# Shaping a minibinder against the HigB toxin

An arginine projects from a helix of the bacterial toxin HigB, offering both a positive tip for carboxylates and a long stem for hydrophobic side chains. A 65-residue minibinder is modelled against this site, with two helices joined by an acidic loop.

Target sequence: MIQNFRCKETERLFRRQYSLTLPPSIQRIAQRKLAILDAAEKIEDLRVPPGNRLEKLKGDRQDQYSIRINEQWRICFRWDNGNILDVEIVDYHR

Starting binder: DEVEEELKTKKRKLRMLKRVLKEFKEDEGDEGDGDNEEDDKEDMIVLKKMIKRLEEQIKKLEEEQ

Co-folded model of the target and the binder:
Amino acid sequence: MIQNFRCKETERLFRRQYSLTLPPSIQRIAQRKLAILDAAEKIEDLRVPPGNRLEKLKGDRQDQYSIRINEQWRICFRWDNGNILDVEIVDYHR
Amino acid sequence: DEVEEELKTKKRKLRMLKRVLKEFKEDEGDEGDGDNEEDDKEDMIVLKKMIKRLEEQIKKLEEEQ
Repeated sequence: MIQNFRCKETERLFRRQYSLTLPPSIQRIAQRKLAILDAAEKIEDLRVPPGNRLEKLKGDRQDQYSIRINEQWRICFRWDNGNILDVEIVDYHR
Repeated sequence: DEVEEELKTKKRKLRMLKRVLKEFKEDEGDEGDGDNEEDDKEDMIVLKKMIKRLEEQIKKLEEEQ
């Protein structure tokens, strides 16, 4: 389950509060994806929905994964034996 | 004690997932700027599966008390 967040806006959405800086159009979908993330027991729970486009990240984020919100936004996180750490909604613009 | 804490955690997750599923059904006619329709359907399937899993786990834990 989610243990902590890397940014306050992601934490606000997980707590079902409105984000002041994230686009209004993604906030409900982000809340849905965060709830699914929090309930995951295995990393494979996140791979089953193909639309998540579960990805293990490289470089500076090599111990992290991401799941897709839409073509521009992703949720990044670290996975440690069912503990989900450093959760962050990231602008994956490119 | 450990069972009671595990039960509390699973019930919290279950409440959140059920709330998300309810909001999803209310939004079926909504024009959100989210993913395509297929991704929404896949998430609904995952939500229902996780809810069922949690309900069975809670039932087993309550039988142990």

Every structure and binding effect described here is computed rather than measured.

The arginine is the target's Arg32, and its helix continues through Lys33, Ala35, Ile36, Asp38 and Ala39. All changes are made in the binder, and each mutant is built on and compared with the best design so far.

## Mutant 1

What does Asp33→Phe do in the loop?

It is predicted to boost binding. Asp33 lies against target Ser25, whereas the phenylalanine only grazes target Ile29. Nearby, binder Asp35 gains a hydrogen bond to the backbone of target Glu71. With so little contact from the ring, the benefit may come from repositioning the loop or thinning its negative charge. This mutant becomes the best design so far.

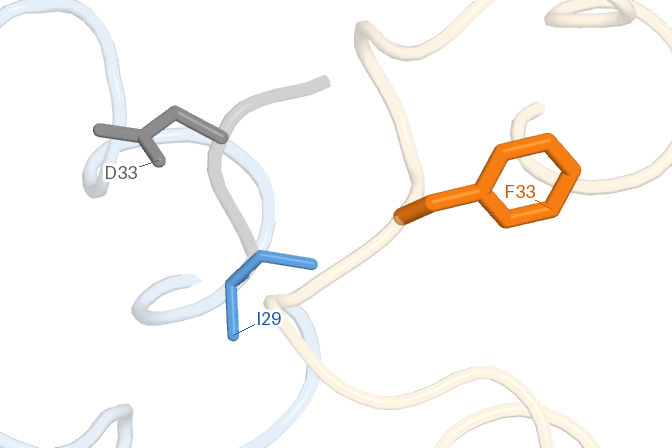
Asp33→Phe near target Ile29, with the old side chain in gray, the new one in orange and the target in blue. These views use one predicted model apiece and draw its polar contacts as dashes; the discussion ignores those that don't recur across predictions.

## Mutant 2

How does Met16→Tyr/Asp39→Tyr/Val46→Leu fare across the two helices?

The combination ranks worse. Tyr16 keeps the methionine's contact with target Arg16, adds Phe14 and Ala35, and hydrogen-bonds to the Phe14 backbone. Leu46 reaches target Ile36 as well as Pro49. However, Tyr39 merely rests on target Gly51 and Arg68, where the aspartate forms a salt bridge to the arginine. Bridges from binder Asp35 to Arg68 and binder Arg12 to target Asp38 also vanish. Lost charge pairs may outweigh the added packing, though no single change can be blamed.

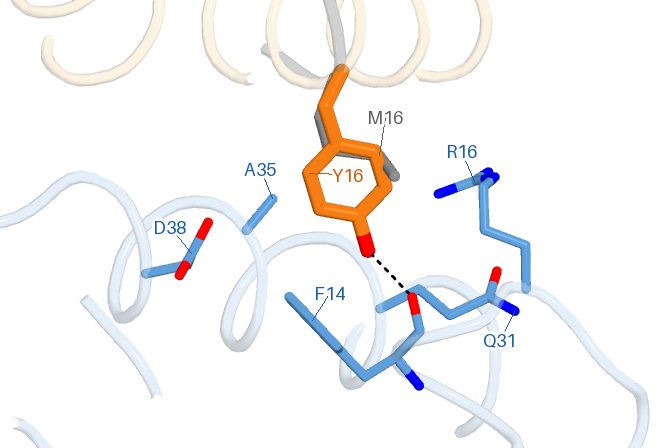
Met16→Tyr with target Phe14, Arg16, Gln31, Ala35 and Asp38.

## Mutant 3

What follows from Thr9→Asp, early in the first helix?

Binding is predicted to diminish sharply. Thr9 packs against target Met1, while the aspartate pairs with target Lys42 in a different pose. A charged group probably suits the methionine poorly, and the new salt bridge does not compensate.

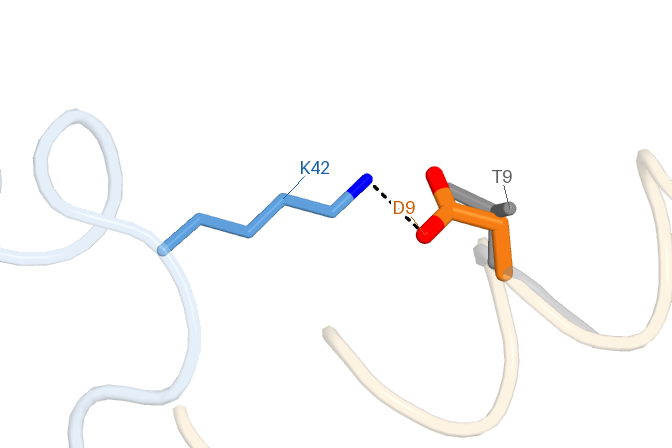
Thr9→Asp and target Lys42, with the old binder overlaid on the new pose.

## Mutant 4

What is the effect of Met16→Asn in the first helix?

It is predicted to be neutral. The methionine's packing on target Arg16 gives way to faint contact with target Phe14 and Asp38, and binder Leu47 gains contact with target Arg32. Position 16 apparently does not need a large hydrophobic side chain. The best design so far keeps Met16.

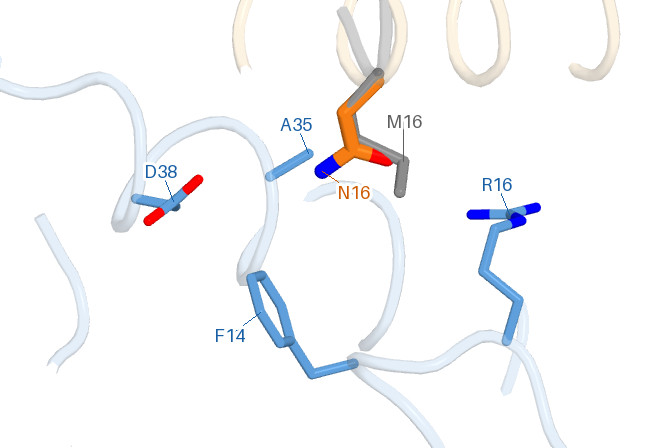
Met16→Asn with target Phe14, Arg16, Ala35 and Asp38.

## Mutant 5

How does Lys13→Ile/Phe33→Ser/Asp35→Gly affect the first helix and loop?

These changes are expected to reduce affinity greatly. The pose differs, and Ile13 loses the lysine's contact with target Met1. Ser33, like the phenylalanine, only brushes the target. Gly35 gives up the aspartate's salt bridge to target Arg68, packing on Asn70 and hydrogen bond to the Glu71 backbone. Two separate attachments disappear together, so their costs cannot be told apart here.

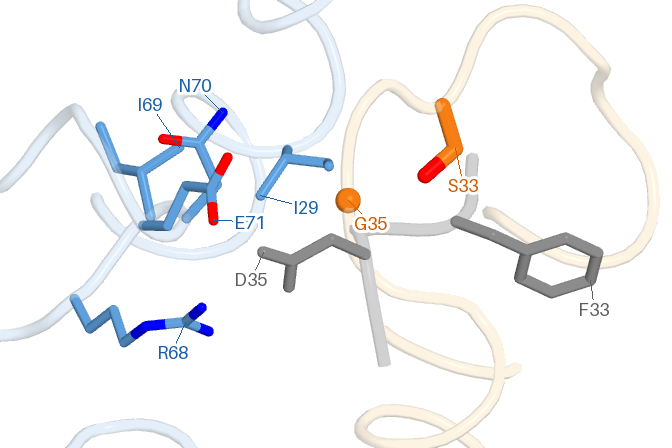
Asp35→Gly and Phe33→Ser with target Ile29, Arg68, Ile69, Asn70 and Glu71.

## Mutant 6

Where does Val20→Lys/Asp43→Glu/Gln57→Asn rank?

It ranks worse. In the first helix, Lys20 keeps the valine's packing on target Arg32 and hydrogen-bonds to target Gln31, but brings positive charge to a basic patch. In the second, Glu43 preserves the aspartate's bridges to target Arg32 and Lys33, while the shorter Asn57 loses the hydrogen bond to target Glu41. Binder Glu23 and Asp39 also lose their bridges to target Arg16 and Arg68, respectively. Any of these effects could contribute.

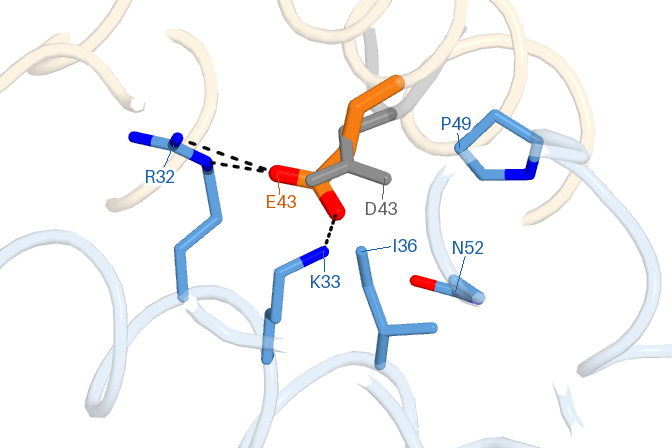
Asp43→Glu with target Arg32, Lys33, Ile36, Pro49 and Asn52.

## Mutant 7

What happens with Glu23→Ala in the first helix?

The change is predicted to be deleterious. Glu23 forms a salt bridge with target Arg16, which alanine cannot do. The binder adopts another pose, with Ala23 just skimming target Arg32, Ala35 and Ile36. The charge pair probably helps hold this helix in register.

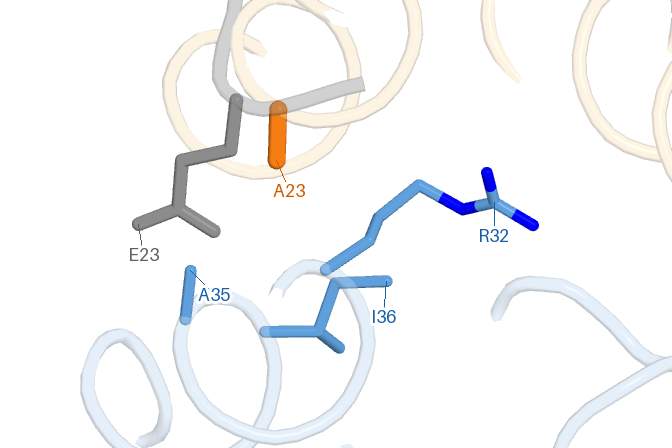
Glu23→Ala near target Arg32, Ala35 and Ile36, with the old binder overlaid on the new pose.

## Mutant 8

What does Lys13→Ile do alone?

It is predicted to diminish binding. The lysine packs on target Met1, but the shorter, branched isoleucine finds no consistent partner, and the pose changes. The loss is smaller than in mutant 5, suggesting that the loop changes there carry a cost of their own.

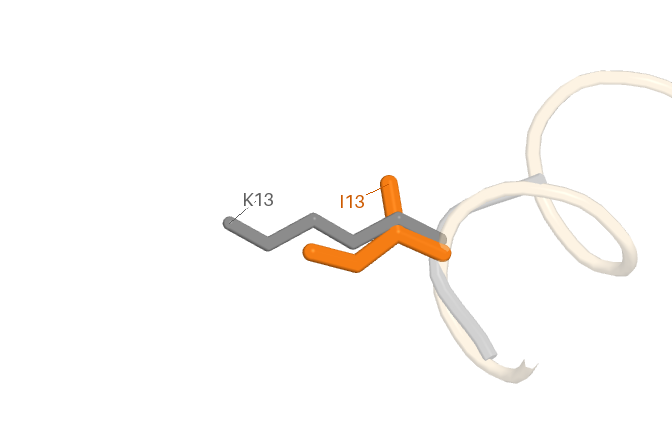
Lys13→Ile, with the old binder overlaid on the new pose and no target residue close enough to draw.

## Mutant 9

How does Gln57→Lys fare, late in the second helix?

It ranks far worse. Gln57 hydrogen-bonds to target Glu41, and although lysine could in principle pair with that acid, it makes no lasting contact. The binder shifts and gains contacts around target Arg32 and Ile36, but its first helix lets go of target Met1 and Asp38. Complementary charge seems insufficient without suitable geometry.

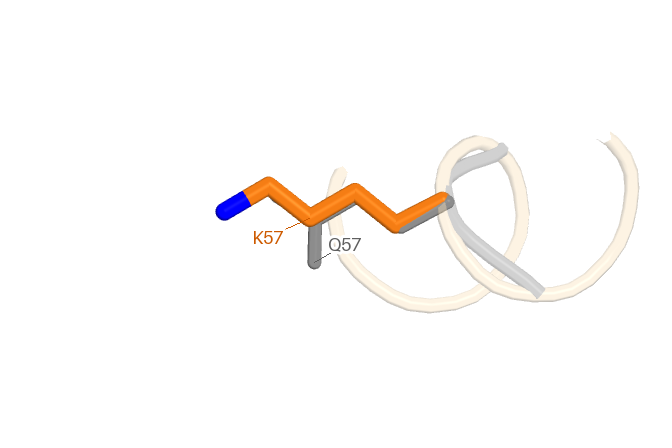
Gln57→Lys, with the old binder overlaid on the new pose and no target residue within drawing range.

## Mutant 10

What comes of Arg53→Tyr in the second helix?

A large drop in affinity is expected. Arg53 forms salt bridges with target Glu41 and Asp45 and hydrogen-bonds to the backbone of target Ala39. Tyrosine, uncharged and less flexible, keeps none of this. The pose shifts, and contacts with target Met1 and Arg16 go too, suggesting that the arginine helps anchor the whole binder.

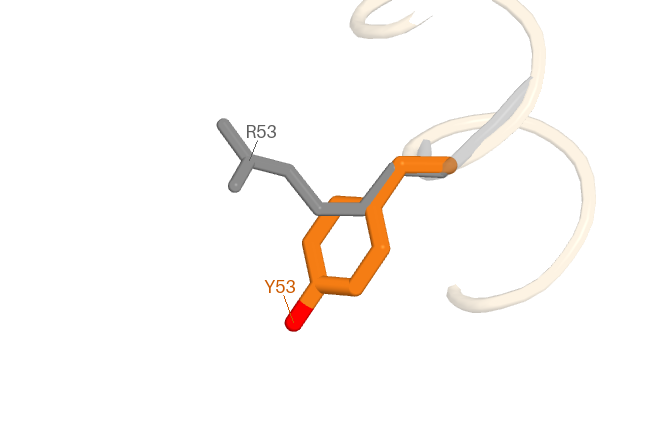
Arg53→Tyr, with the old binder overlaid on the new pose and no target residue near enough to show.

## Mutant 11

How does Met16→Asn/Phe24→Leu/Val46→Thr fare across the two helices?

Together the changes are expected to enhance affinity. Leu24 packs on target Arg32, which Phe24 only grazes in the preceding design. Asn16 and Thr46 make little contact, giving up packing on target Arg16 and Pro49, respectively. Binder Lys13 now reaches target Asp38, Val20 reaches Ala35, and Asp39 pairs with Lys33, while binder Asp35 releases target Asn70 and Glu71.

Smaller side chains may let the binder settle against the target helix. Asn16 alone is neutral, but the contributions of the other two are not separated. All three carry forward in the new best design so far.

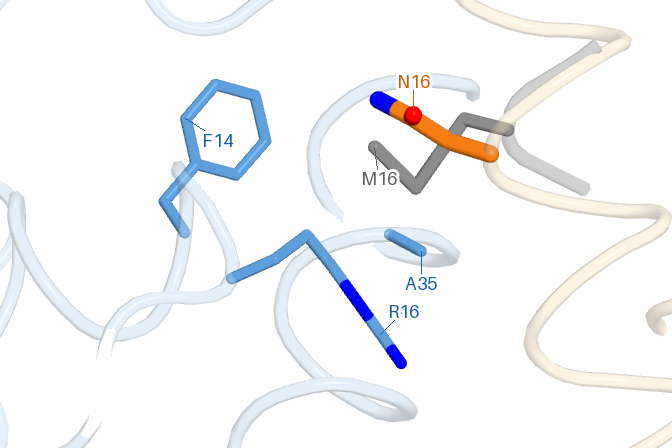
Met16→Asn with target Phe14, Arg16 and Ala35.

## Mutant 12

What does Lys13→Ile do in this background?

Here it is predicted to be neutral. The lysine packs on target Met1 and Asp38, and the isoleucine on Asp38 and Ala39. Unlike in mutant 8, isoleucine finds a surface to rest on, which may explain why it is tolerated. Lys13 stays.

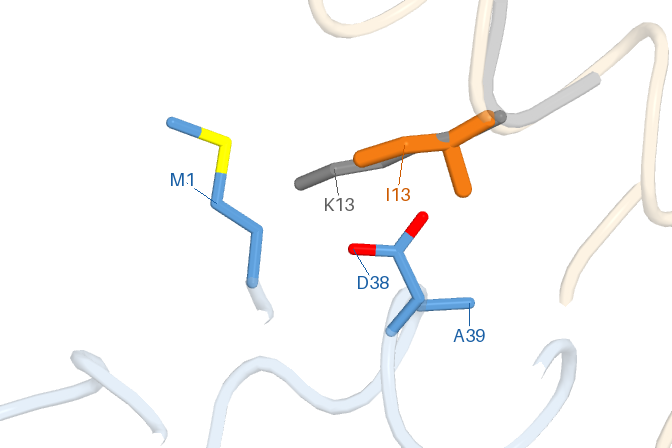
Lys13→Ile with target Met1, Asp38 and Ala39.

## Mutant 13

What is the effect of Leu17→Phe in the first helix?

It is predicted to be strongly deleterious. Leu17 sits on target Ala35 and Ala39, whose small side chains allow close approach. With phenylalanine, the complex cannot be modelled reliably. The ring may be too bulky, but there are no trustworthy new contacts to confirm this.

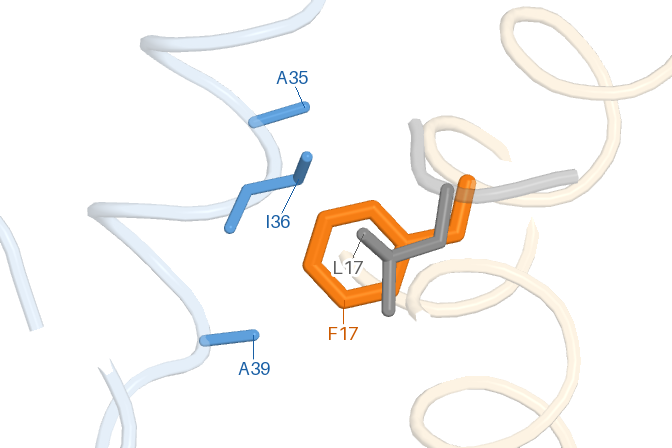
Leu17→Phe with target Ala35, Ile36 and Ala39.

## Mutant 14

What follows from Asp39→Glu in the second helix?

Predicted binding is essentially unchanged. Both acids pack on target Gly51, and the longer glutamate exchanges a bridge to target Lys33 for one to Arg68. The trade appears even, and Asp39 is retained.

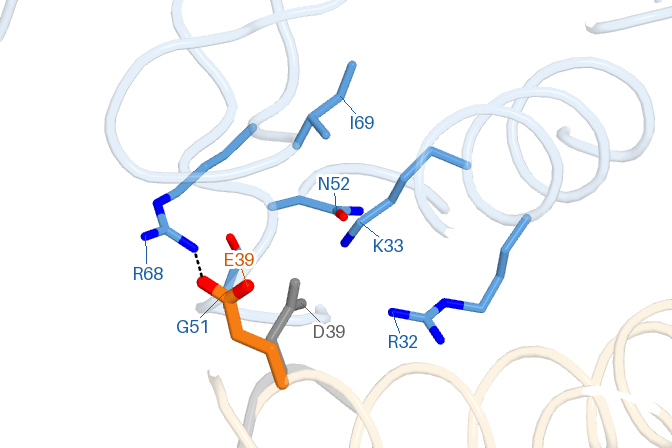
Asp39→Glu with target Arg32, Lys33, Gly51, Asn52, Arg68 and Ile69.

## Mutant 15

How does Asp27→Glu fare at the end of the first helix?

It ranks about the same. Glutamate keeps the bridge to target Arg28 and adds one to Arg32. That arginine already pairs with binder Asp40 and Asp43, so another acid may offer little. Asp27 remains.

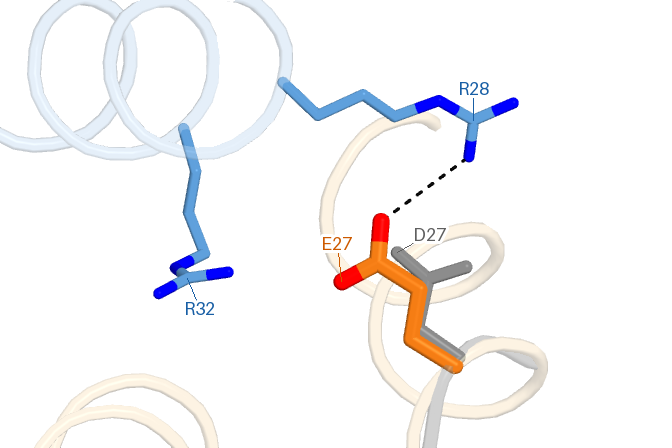
Asp27→Glu with target Arg28 and Arg32.

## Mutant 16

What does Asp27→Glu/Gly34→Asp/Asp39→Glu do?

The set is predicted to be neutral and is not kept. Glu27 retains the bridge to target Arg28, and Glu39 pairs with target Arg68 as well as Lys33. Loop position 34 makes no regular target contact as either residue. Extra reach and charge again bring no predicted gain.

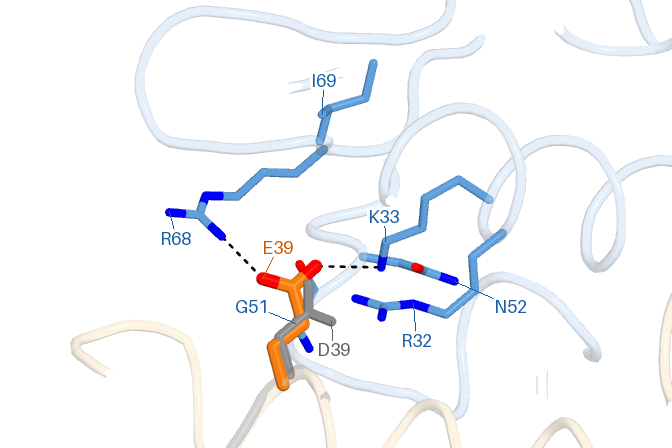
Asp39→Glu with target Arg32, Lys33, Gly51, Asn52, Arg68 and Ile69.

## What HigB wants from a binder

The best design overall is mutant 11, carrying Met16→Asn/Phe24→Leu/Asp33→Phe/Val46→Thr. It ranks better than the start, and its interface is predicted with confidence.

Final binder: DEVEEELKTKKRKLRNLKRVLKELKEDEGDEGFGDNEEDDKEDMITLKKMIKRLEEQIKKLEEEQ

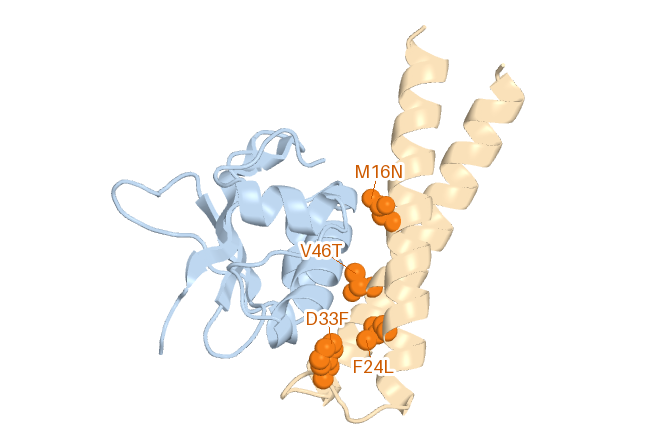
The final complex, with the target in pale blue, the binder in pale orange and side chains that differ from the start as orange spheres.

The predictions favor aliphatic side chains along the target's helix: binder Leu17 on Ala35 and Ala39, Val20 and Leu24 against Arg32, and Leu47 and Met50 over Ile36. The last two are never varied, so their role is inferred from contacts alone.

Around this core, the predictions favor acids facing the target's basic residues: binder Glu23 for Arg16, Asp27 for Arg28, and Asp39, Asp40 and Asp43 for Arg32 and Lys33. Either acid serves at positions 27 and 39. The target's acidic patch at Glu41 and Asp45 is best met by binder Arg53, with Gln57 alongside, while binder Thr9 covers target Met1. Binder position 16 tolerates a small polar residue, and position 13 depends on its background.

The changes to avoid, by these predictions, are a ring in place of Leu17 or Arg53, an acid at position 9, lysine at position 57 and removal of the acid at position 23. Added contacts alone do not reliably improve predicted binding, and the largest losses come when the binder's pose is disturbed.